Interviewer: The target is tRNA threonylcarbamoyladenosine biosynthesis protein TsaB from Buchnera aphidicola.

Target sequence: MPNTILTLDTSIDFCSIAIYKKNSIYSLSEPCKKTHTKKILPMLQKILFQTKTKLKELNYIAFSKGPGNFTGLRIAASIAQSLSLSLNIPIISISTLAIMAEKAWRKYKKKK

Starting minibinder: NNLSGANFPEARLIKINSIKIFFAVYKEDIREFIEETGDEEAEELVERARSIEELSYEELDELFRIFLRVRERFFRFLEEAERQ

Predicted structure:
């Protein structure tokens, strides 16, 4: 029932990763100019450890492409694709994630 | 989204990492799947994945195609086991 969503969001200057779990958002963001390939996997391990989340718990991977076609963006996308294939879960867009979050918020509000 | 046959460097990373993560997460379930079904491609996948970093582009692409077929049968097996 509860959705656990891993979000990868890369830009030229930053690597950001987030977990949406139990109606809460946990995130890490680090400067990663030219080091996207070296930072994304350690950041993933760190956020999974901090949130006590196992990879099997993930229901979706959300991936946001920053502007441009730089190499770091391609590596981050490859990690998202690898997780999707390995865990048999879909990659969703940020707009889809927003729709899912709005639906969850409406359910919470109706309990009042 | 046709990764089969793709040979650019990021495609190789996706193929290798997909298989490695799959085994890291589902090791015991995969063993059970093979023991209960005798799936020959799953046995082949396990054996050939031992040296996955050493495979040529062509060898890896063949293994990745095997992985995709095995993955479909494996997750169906898990789903059926959970429904009992």
């Amino acid at each position: 029932m509860p959705n656990t969503i891993l979000t990868l969001d890369t830009s030229i200057d930053f690597c950001s990763i987030a977990i949406y779990k139990k109606n809460s958002i946990y995130s890490l963001s680090e400067p990663c100019k030219k080091t996207h390939t070296k930072k994304i996997l350690p950041m993933l391990q760190k956020i999974l450890f901090q949130t006590k989340t196992k990879l099997k718990e993930l229901n979706y991977i959300a991936f946001s492409k920053g502007p441009g076609n730089f190499t770091g963006l391609r590596i981050a996308a490859s990690i998202a694709q690898s997780l999707s294939l390995s865990l048999n879960i879909p990659i969703i867009s940020i707009s889809t994630l927003a729709i899912m979050a709005e639906k969850a918020w409406r359910k919470y509000k109706k309990k009042k | 989204n046709n990764l089969s046959g793709a040979n650019f460097p990021e495609a190789r990373l996706i193929k290798i990492n997909s298989i490695k993560i799959f085994f890291a997460v589902y090791k015991e379930d995969i063993r059970e799947f093979i023991e209960e079904t005798g799936d020959e491609e799953a046995e082949e996948l396990v054996e050939r994945a031992r040296s996955i970093e050493e495979l040529s582009y062509e060898e890896l692409d063949e293994l990745f195609r095997i992985f995709l077929r095995v993955r479909e049968r494996f997750f169906r097996f898990l789903e059926e086991a959970e429904r009992q």

All structures and binding effects here are computed predictions, with nothing measured in a laboratory.

In the binder's third helix, Arg71 rests against target Leu85 and hydrogen-bonds to its backbone and to target Asn88. Is R71L tolerated without loss of predicted affinity?

Designer: No, much is lost, and no reliable bound arrangement emerges. Leucine's side chain cannot donate those hydrogen bonds, which probably matters. The starting design remains our reference.

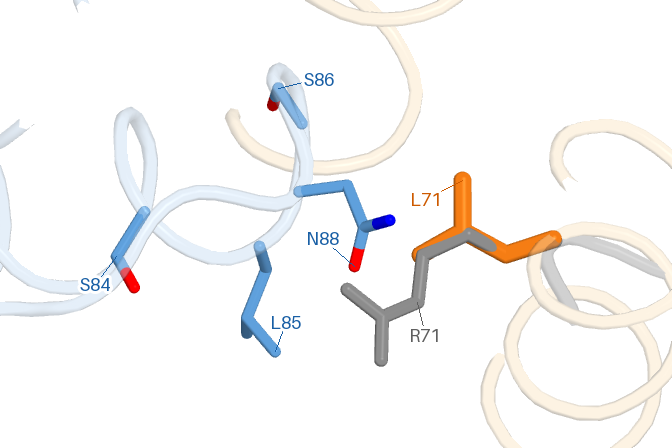
R71L overlaid on the reference pose near target Leu85 and Asn88, with the old side chain gray, the new orange and target residues blue. Dashes in these pictures mark polar contacts in a single prediction; a bond that most other predictions lack is treated as absent in the text.

Interviewer: Binder Leu3, in a loop, grazes target Gln81 and Leu85. Does L3T retain less predicted affinity than the reference?

Designer: No, about the same. Threonine makes no lasting contact, so those glancing touches seem dispensable. The reference stays.

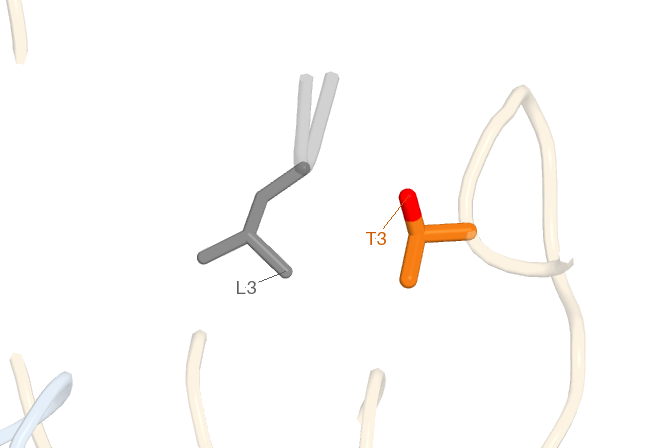
L3T, with the reference overlaid on the new pose and no target residue close enough to draw.

Interviewer: Binder Phe22, in the first helix, lies against target Ser86, while Arg71 bonds to target Leu85 and Asn88. Is F22S with R71L worth it?

Designer: Probably not; predicted binding falls sharply, with no convincing placement. R71L does that alone, so serine's effect is unclear.

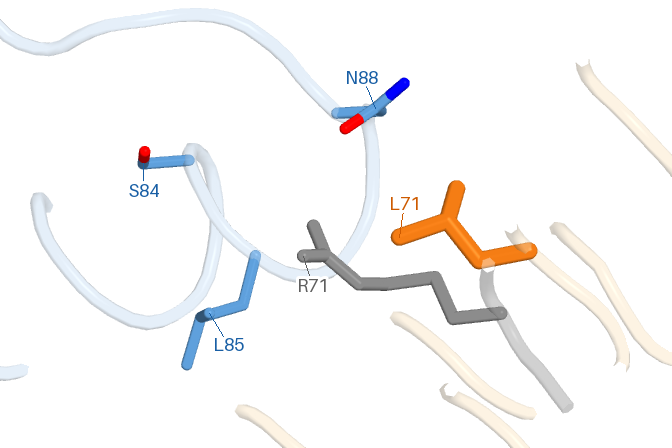
R71L overlaid on the reference pose near target Ser84, Leu85 and Asn88.

Interviewer: In the binder's first helix, Asn17 brushes target Ser82 and Ser86, and Tyr26 meets target Lys56 and Leu87. True or false: N17G with Y26M boosts predicted affinity.

Designer: False; it goes down, and the pose is uncertain. Glycine may loosen the helix, or methionine may replace the ring poorly; their effects cannot be separated.

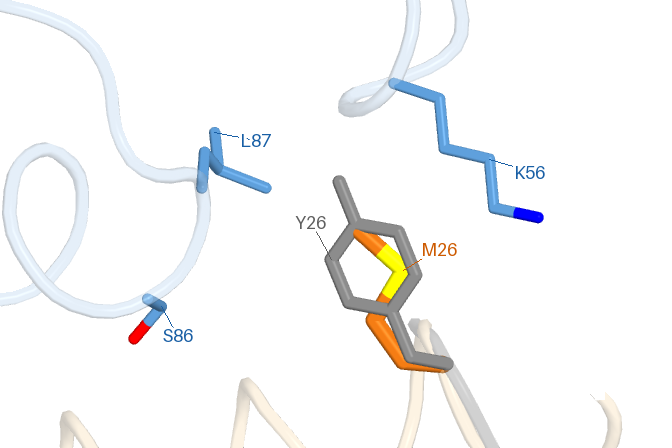
Y26M overlaid on the reference pose near target Lys56, Ser86 and Leu87.

Interviewer: Is R71I, replacing the arginine bonded to target Leu85 and Asn88, tolerated in the predictions?

Designer: No, computed affinity plunges, with no dependable pose. Like leucine, isoleucine offers only hydrocarbon to a site that apparently wants hydrogen-bond donors.

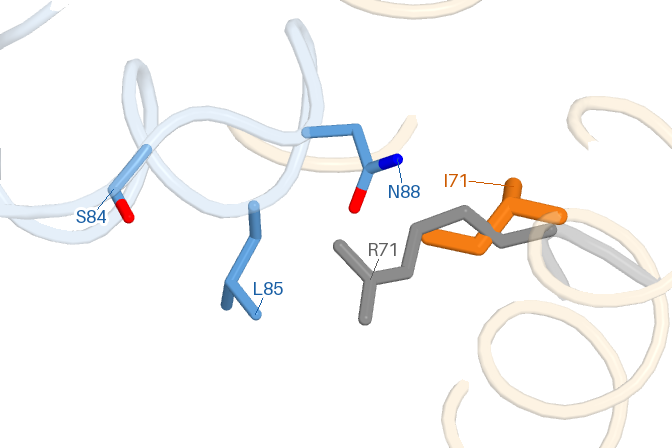
R71I overlaid on the reference pose near target Ser84, Leu85 and Asn88.

Interviewer: L3N with R71Q alters both the loop's light touch on target Gln81 and Leu85 and that same arginine. Does it retain less predicted affinity?

Designer: Yes, far less, and its placement is unresolved. Glutamine can donate hydrogen bonds but lacks arginine's reach and charge. That could explain it, though neither change is isolated.

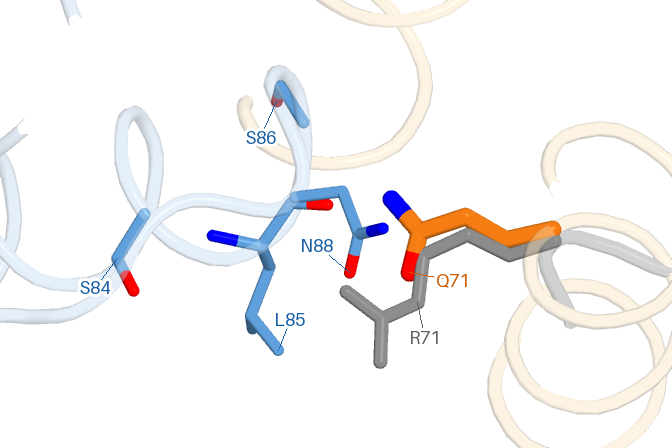
R71Q overlaid on the reference pose near target Leu85, Ser86 and Asn88.

Interviewer: I'm thinking about F22W, where the binder's ring meets target Ser86. Worth it?

Designer: Probably, yes. A gain in binding is predicted, and this becomes the reference. Tryptophan meets the same serine, so the contacts don't explain the gain.

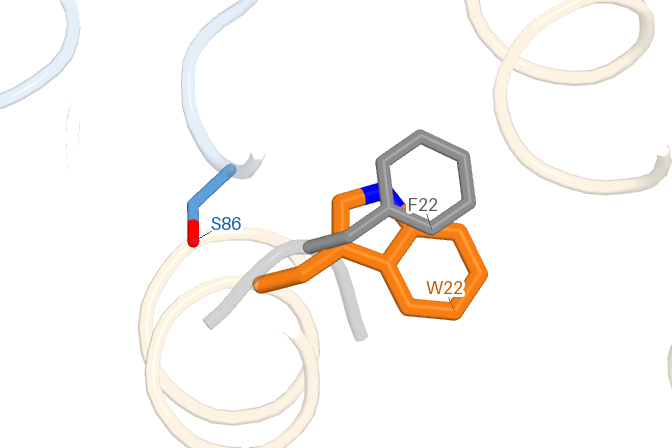
F22W beside target Ser86.

Interviewer: Binder Ser18, in the first helix, nestles against target Ser82 and Leu85, with a backbone hydrogen bond to Ser86. True or false: S18Y raises predicted affinity.

Designer: False; it drops steeply, leaving no trustworthy pose. The helices probably approach too closely here to admit a ring.

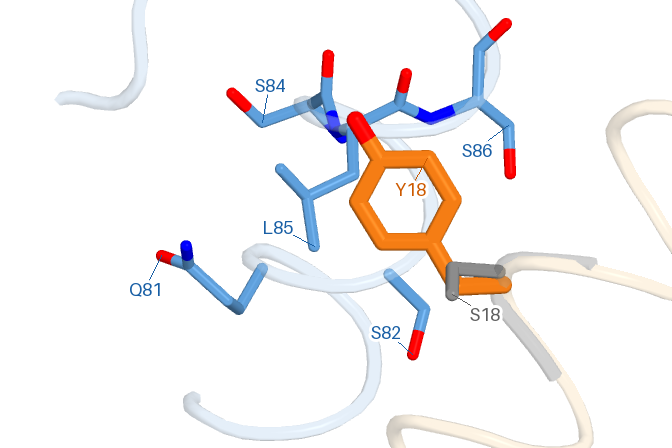
S18Y overlaid on the reference pose near target Ser82, Leu85 and Ser86.

Interviewer: The binder's loop residue Phe8 skims target Arg74, and its first-helix Leu13 skims target Thr37, Ser78 and Ser82. Is F8S with L13G tolerated?

Designer: Yes, predicted affinity even improves, and both join the reference. Binder Ser8 has no stable contact, and Gly13 only grazes target Ser82. The contacts offer no explanation, and neither change can take sole credit.

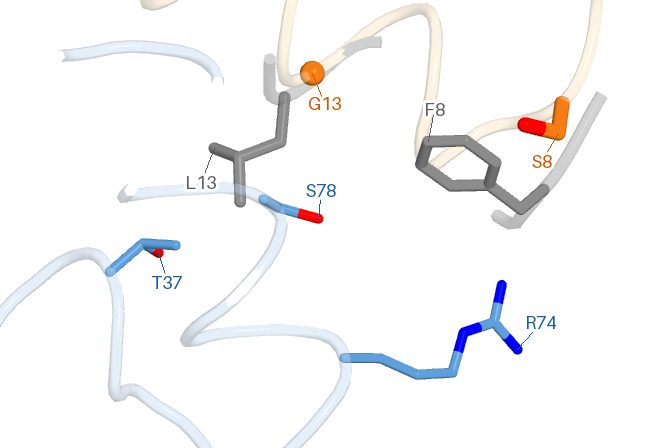
L13G and F8S with target Thr37, Arg74 and Ser78.

Interviewer: Binder Val25, in the first helix, sits against target Leu55, Lys56 and Leu87. Does V25N retain less predicted affinity?

Designer: Yes, less. Asparagine keeps only Leu87 of those partners, and binder Ser18 loses its backbone hydrogen bond. A polar amide probably suits this leucine-rich patch poorly.

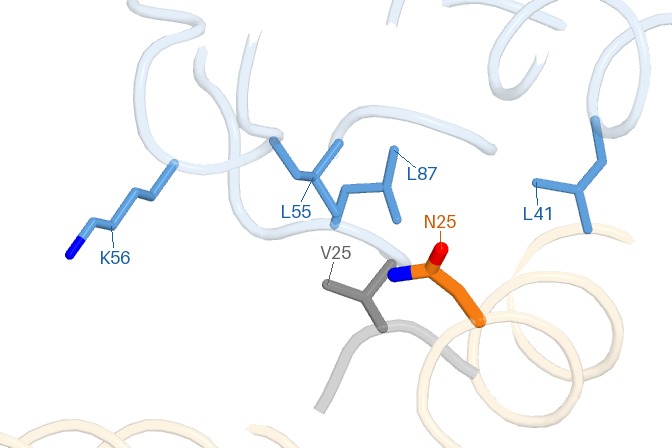
V25N with target Leu41, Leu55, Lys56 and Leu87.

Interviewer: Binder Phe75, in the third helix, covers target Leu87 and Asn88. Is F75V worthwhile?

Designer: Probably not; binding is predicted to fall. Valine still touches target Asn88 but seems too short to reach the hydrophobic Leu87.

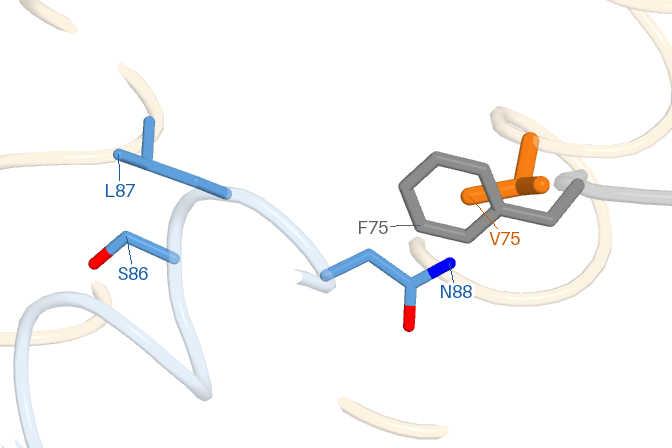
F75V with target Ser86, Leu87 and Asn88.

Interviewer: True or false: S18Q, replacing the serine tucked against target Ser82, Leu85 and Ser86, boosts predicted affinity.

Designer: False; it falls heavily, with no reliable placement. Flexible, polar glutamine fares like tyrosine, suggesting that size is the problem.

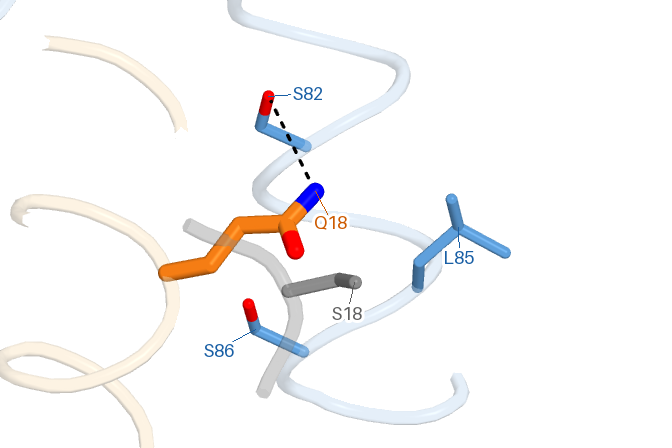
S18Q with target Ser82, Leu85 and Ser86.

Interviewer: Binder Ile14, in the first helix, leans on target Ser78 and Gln81. Is I14L tolerated?

Designer: No, predicted affinity declines. Leucine keeps target Gln81 and gains a backbone hydrogen bond to Ser82, but loses Ser78. Its different branching may fit less well.

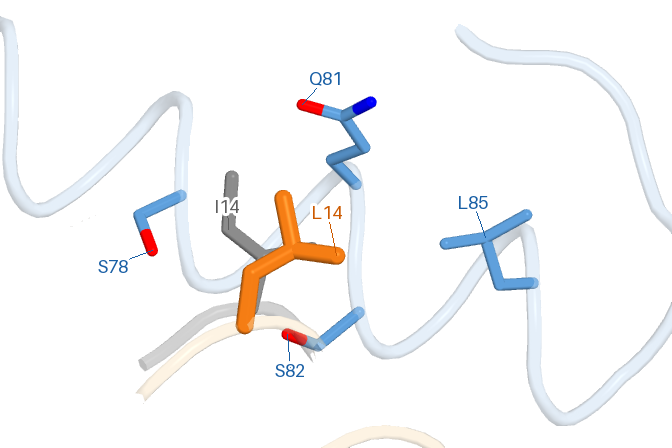
I14L with target Ser78, Gln81 and Ser82.

Interviewer: Does I14Q, replacing that isoleucine against target Ser78 and Gln81, retain less predicted affinity?

Designer: No, about the same, so the reference stands. Glutamine touches target Ser78, hydrogen-bonds to Gln81 and makes a backbone hydrogen bond to Ser82, though binder Ser18 loses its Ser82 contact. Reaching target Ser78 may matter more than being hydrophobic.

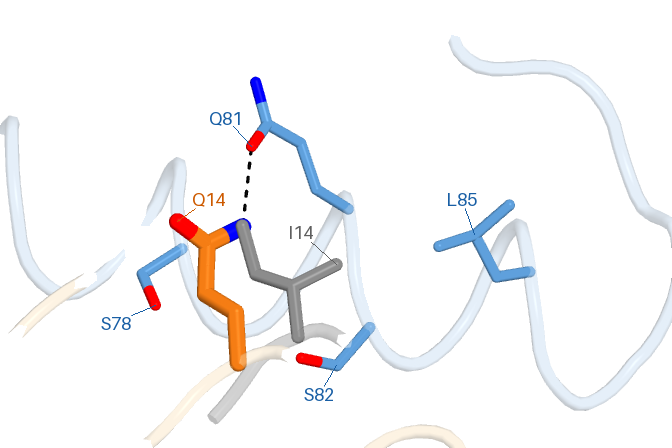
I14Q with target Ser78, Gln81 and Ser82.

Interviewer: The binder's first helix has salt bridges from Glu10 to target Arg74 and from Asp29 to target Lys56. Is E10K with D29L worth it?

Designer: Probably not; weaker binding is expected. Binder Lys10 puts positive charge beside target Arg74, and binder Leu29 finds no steady partner. A new bridge from binder Glu82 to target Lys56 apparently cannot compensate. Either change could be responsible.

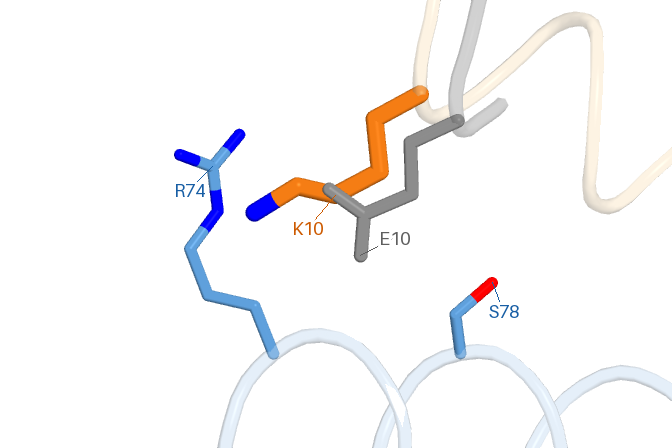
E10K with target Arg74 and Ser78.

Interviewer: True or false: Y26D, replacing the ring against target Lys56 and Leu87, raises predicted affinity.

Designer: False; it falls a long way, and no pose is convincing. Despite the nearby lysine, a short, charged side chain probably cannot replace the ring's broad packing surface.

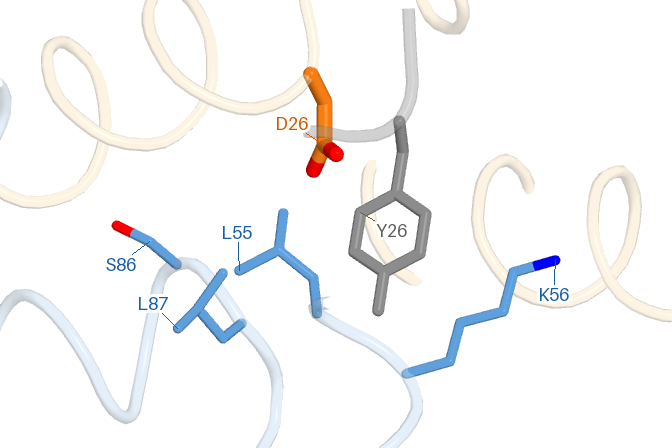
Y26D overlaid on the reference pose near target Leu55, Lys56 and Leu87.

Interviewer: Binder Asn17 brushes target Ser82 and Ser86, and binder Trp22 rests on that Ser86. Is N17L with W22F tolerated?

Designer: No, predicted affinity drops. Leucine reaches target Thr37, Ile79 and Ser82, and phenylalanine keeps Ser86, but binder Ser18 loses contact with target Ser82. The pair may disturb the close fit there.

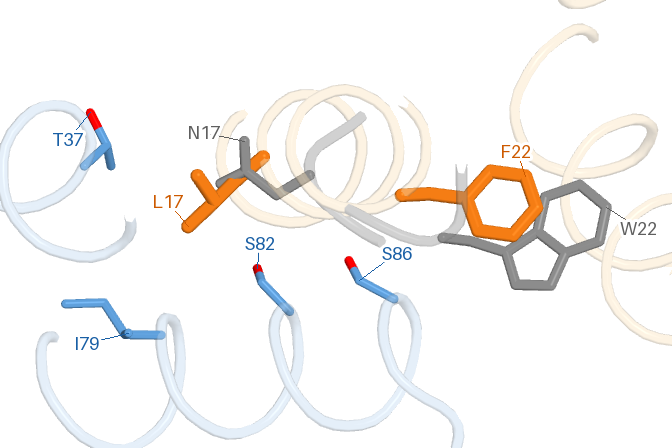
N17L and W22F with target Thr37, Ile79, Ser82 and Ser86.

Interviewer: Does W22F alone, swapping the ring on target Ser86, retain less predicted affinity?

Designer: No, about the same, and tryptophan stays. Phenylalanine keeps that contact, while binder Glu82 gains a salt bridge to target Lys56. Tryptophan's earlier advantage may depend on context, and the previous round's loss points to N17L.

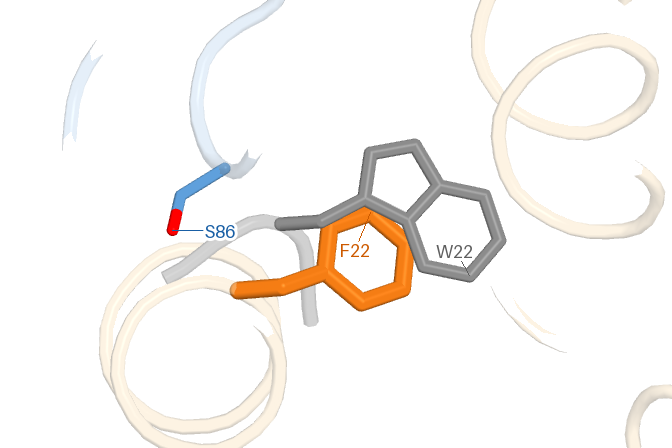
W22F beside target Ser86.

Interviewer: I'm thinking about V25L, replacing the valine against target Leu55, Lys56 and Leu87. Worth it?

Designer: Probably, yes. A large gain in binding is predicted, making this the reference. Leucine leaves target Lys56, keeps Leu55 and Leu87, and reaches Leu41 and Leu44, probably filling the hydrophobic patch better. Binder Tyr26 also picks up target Leu55, and binder Glu82 bridges to target Lys56.

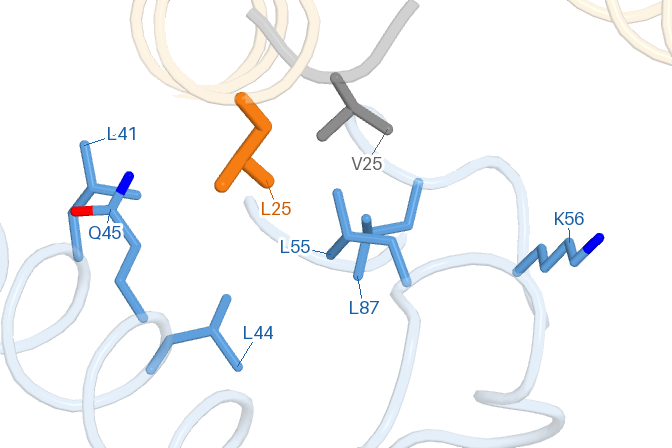
V25L with target Leu41, Leu44, Leu55, Lys56 and Leu87.

Interviewer: Which design is best overall?

Designer: The one carrying F8S, L13G, F22W and V25L, predicted to bind far better than the start, with a confidently modelled interface.

Its sequence: NNLSGANSPEARGIKINSIKIWFALYKEDIREFIEETGDEEAEELVERARSIEELSYEELDELFRIFLRVRERFFRFLEEAERQ

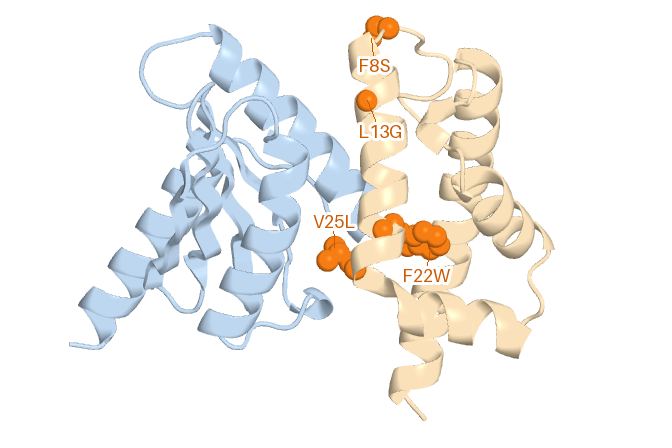
The whole final complex, with the target pale blue, the binder pale orange and side chains differing from the start as orange spheres.

Interviewer: What does this target want from a binder?

Designer: The predictions favor leucine at binder position 25, reaching among target Leu41, Leu44, Leu55 and Leu87, with aromatic rings at binder positions 26 and 75 also covering that Leu87. They favor arginine at 71, hydrogen-bonding to target Asn88 and the Leu85 backbone, and a small serine at 18, where the helices meet.

Binder position 22 suits tryptophan or, in some contexts, phenylalanine, and 14 suits isoleucine or glutamine, both of which reach target Ser78. Acidic side chains facing target Arg74 and Lys56 look useful, though that evidence comes from a paired change.

The predictions argue against bulk at binder position 18, shorter uncharged residues at 71, asparagine at 25, losing the rings at 26 or 75, and leucine at 14 or 17.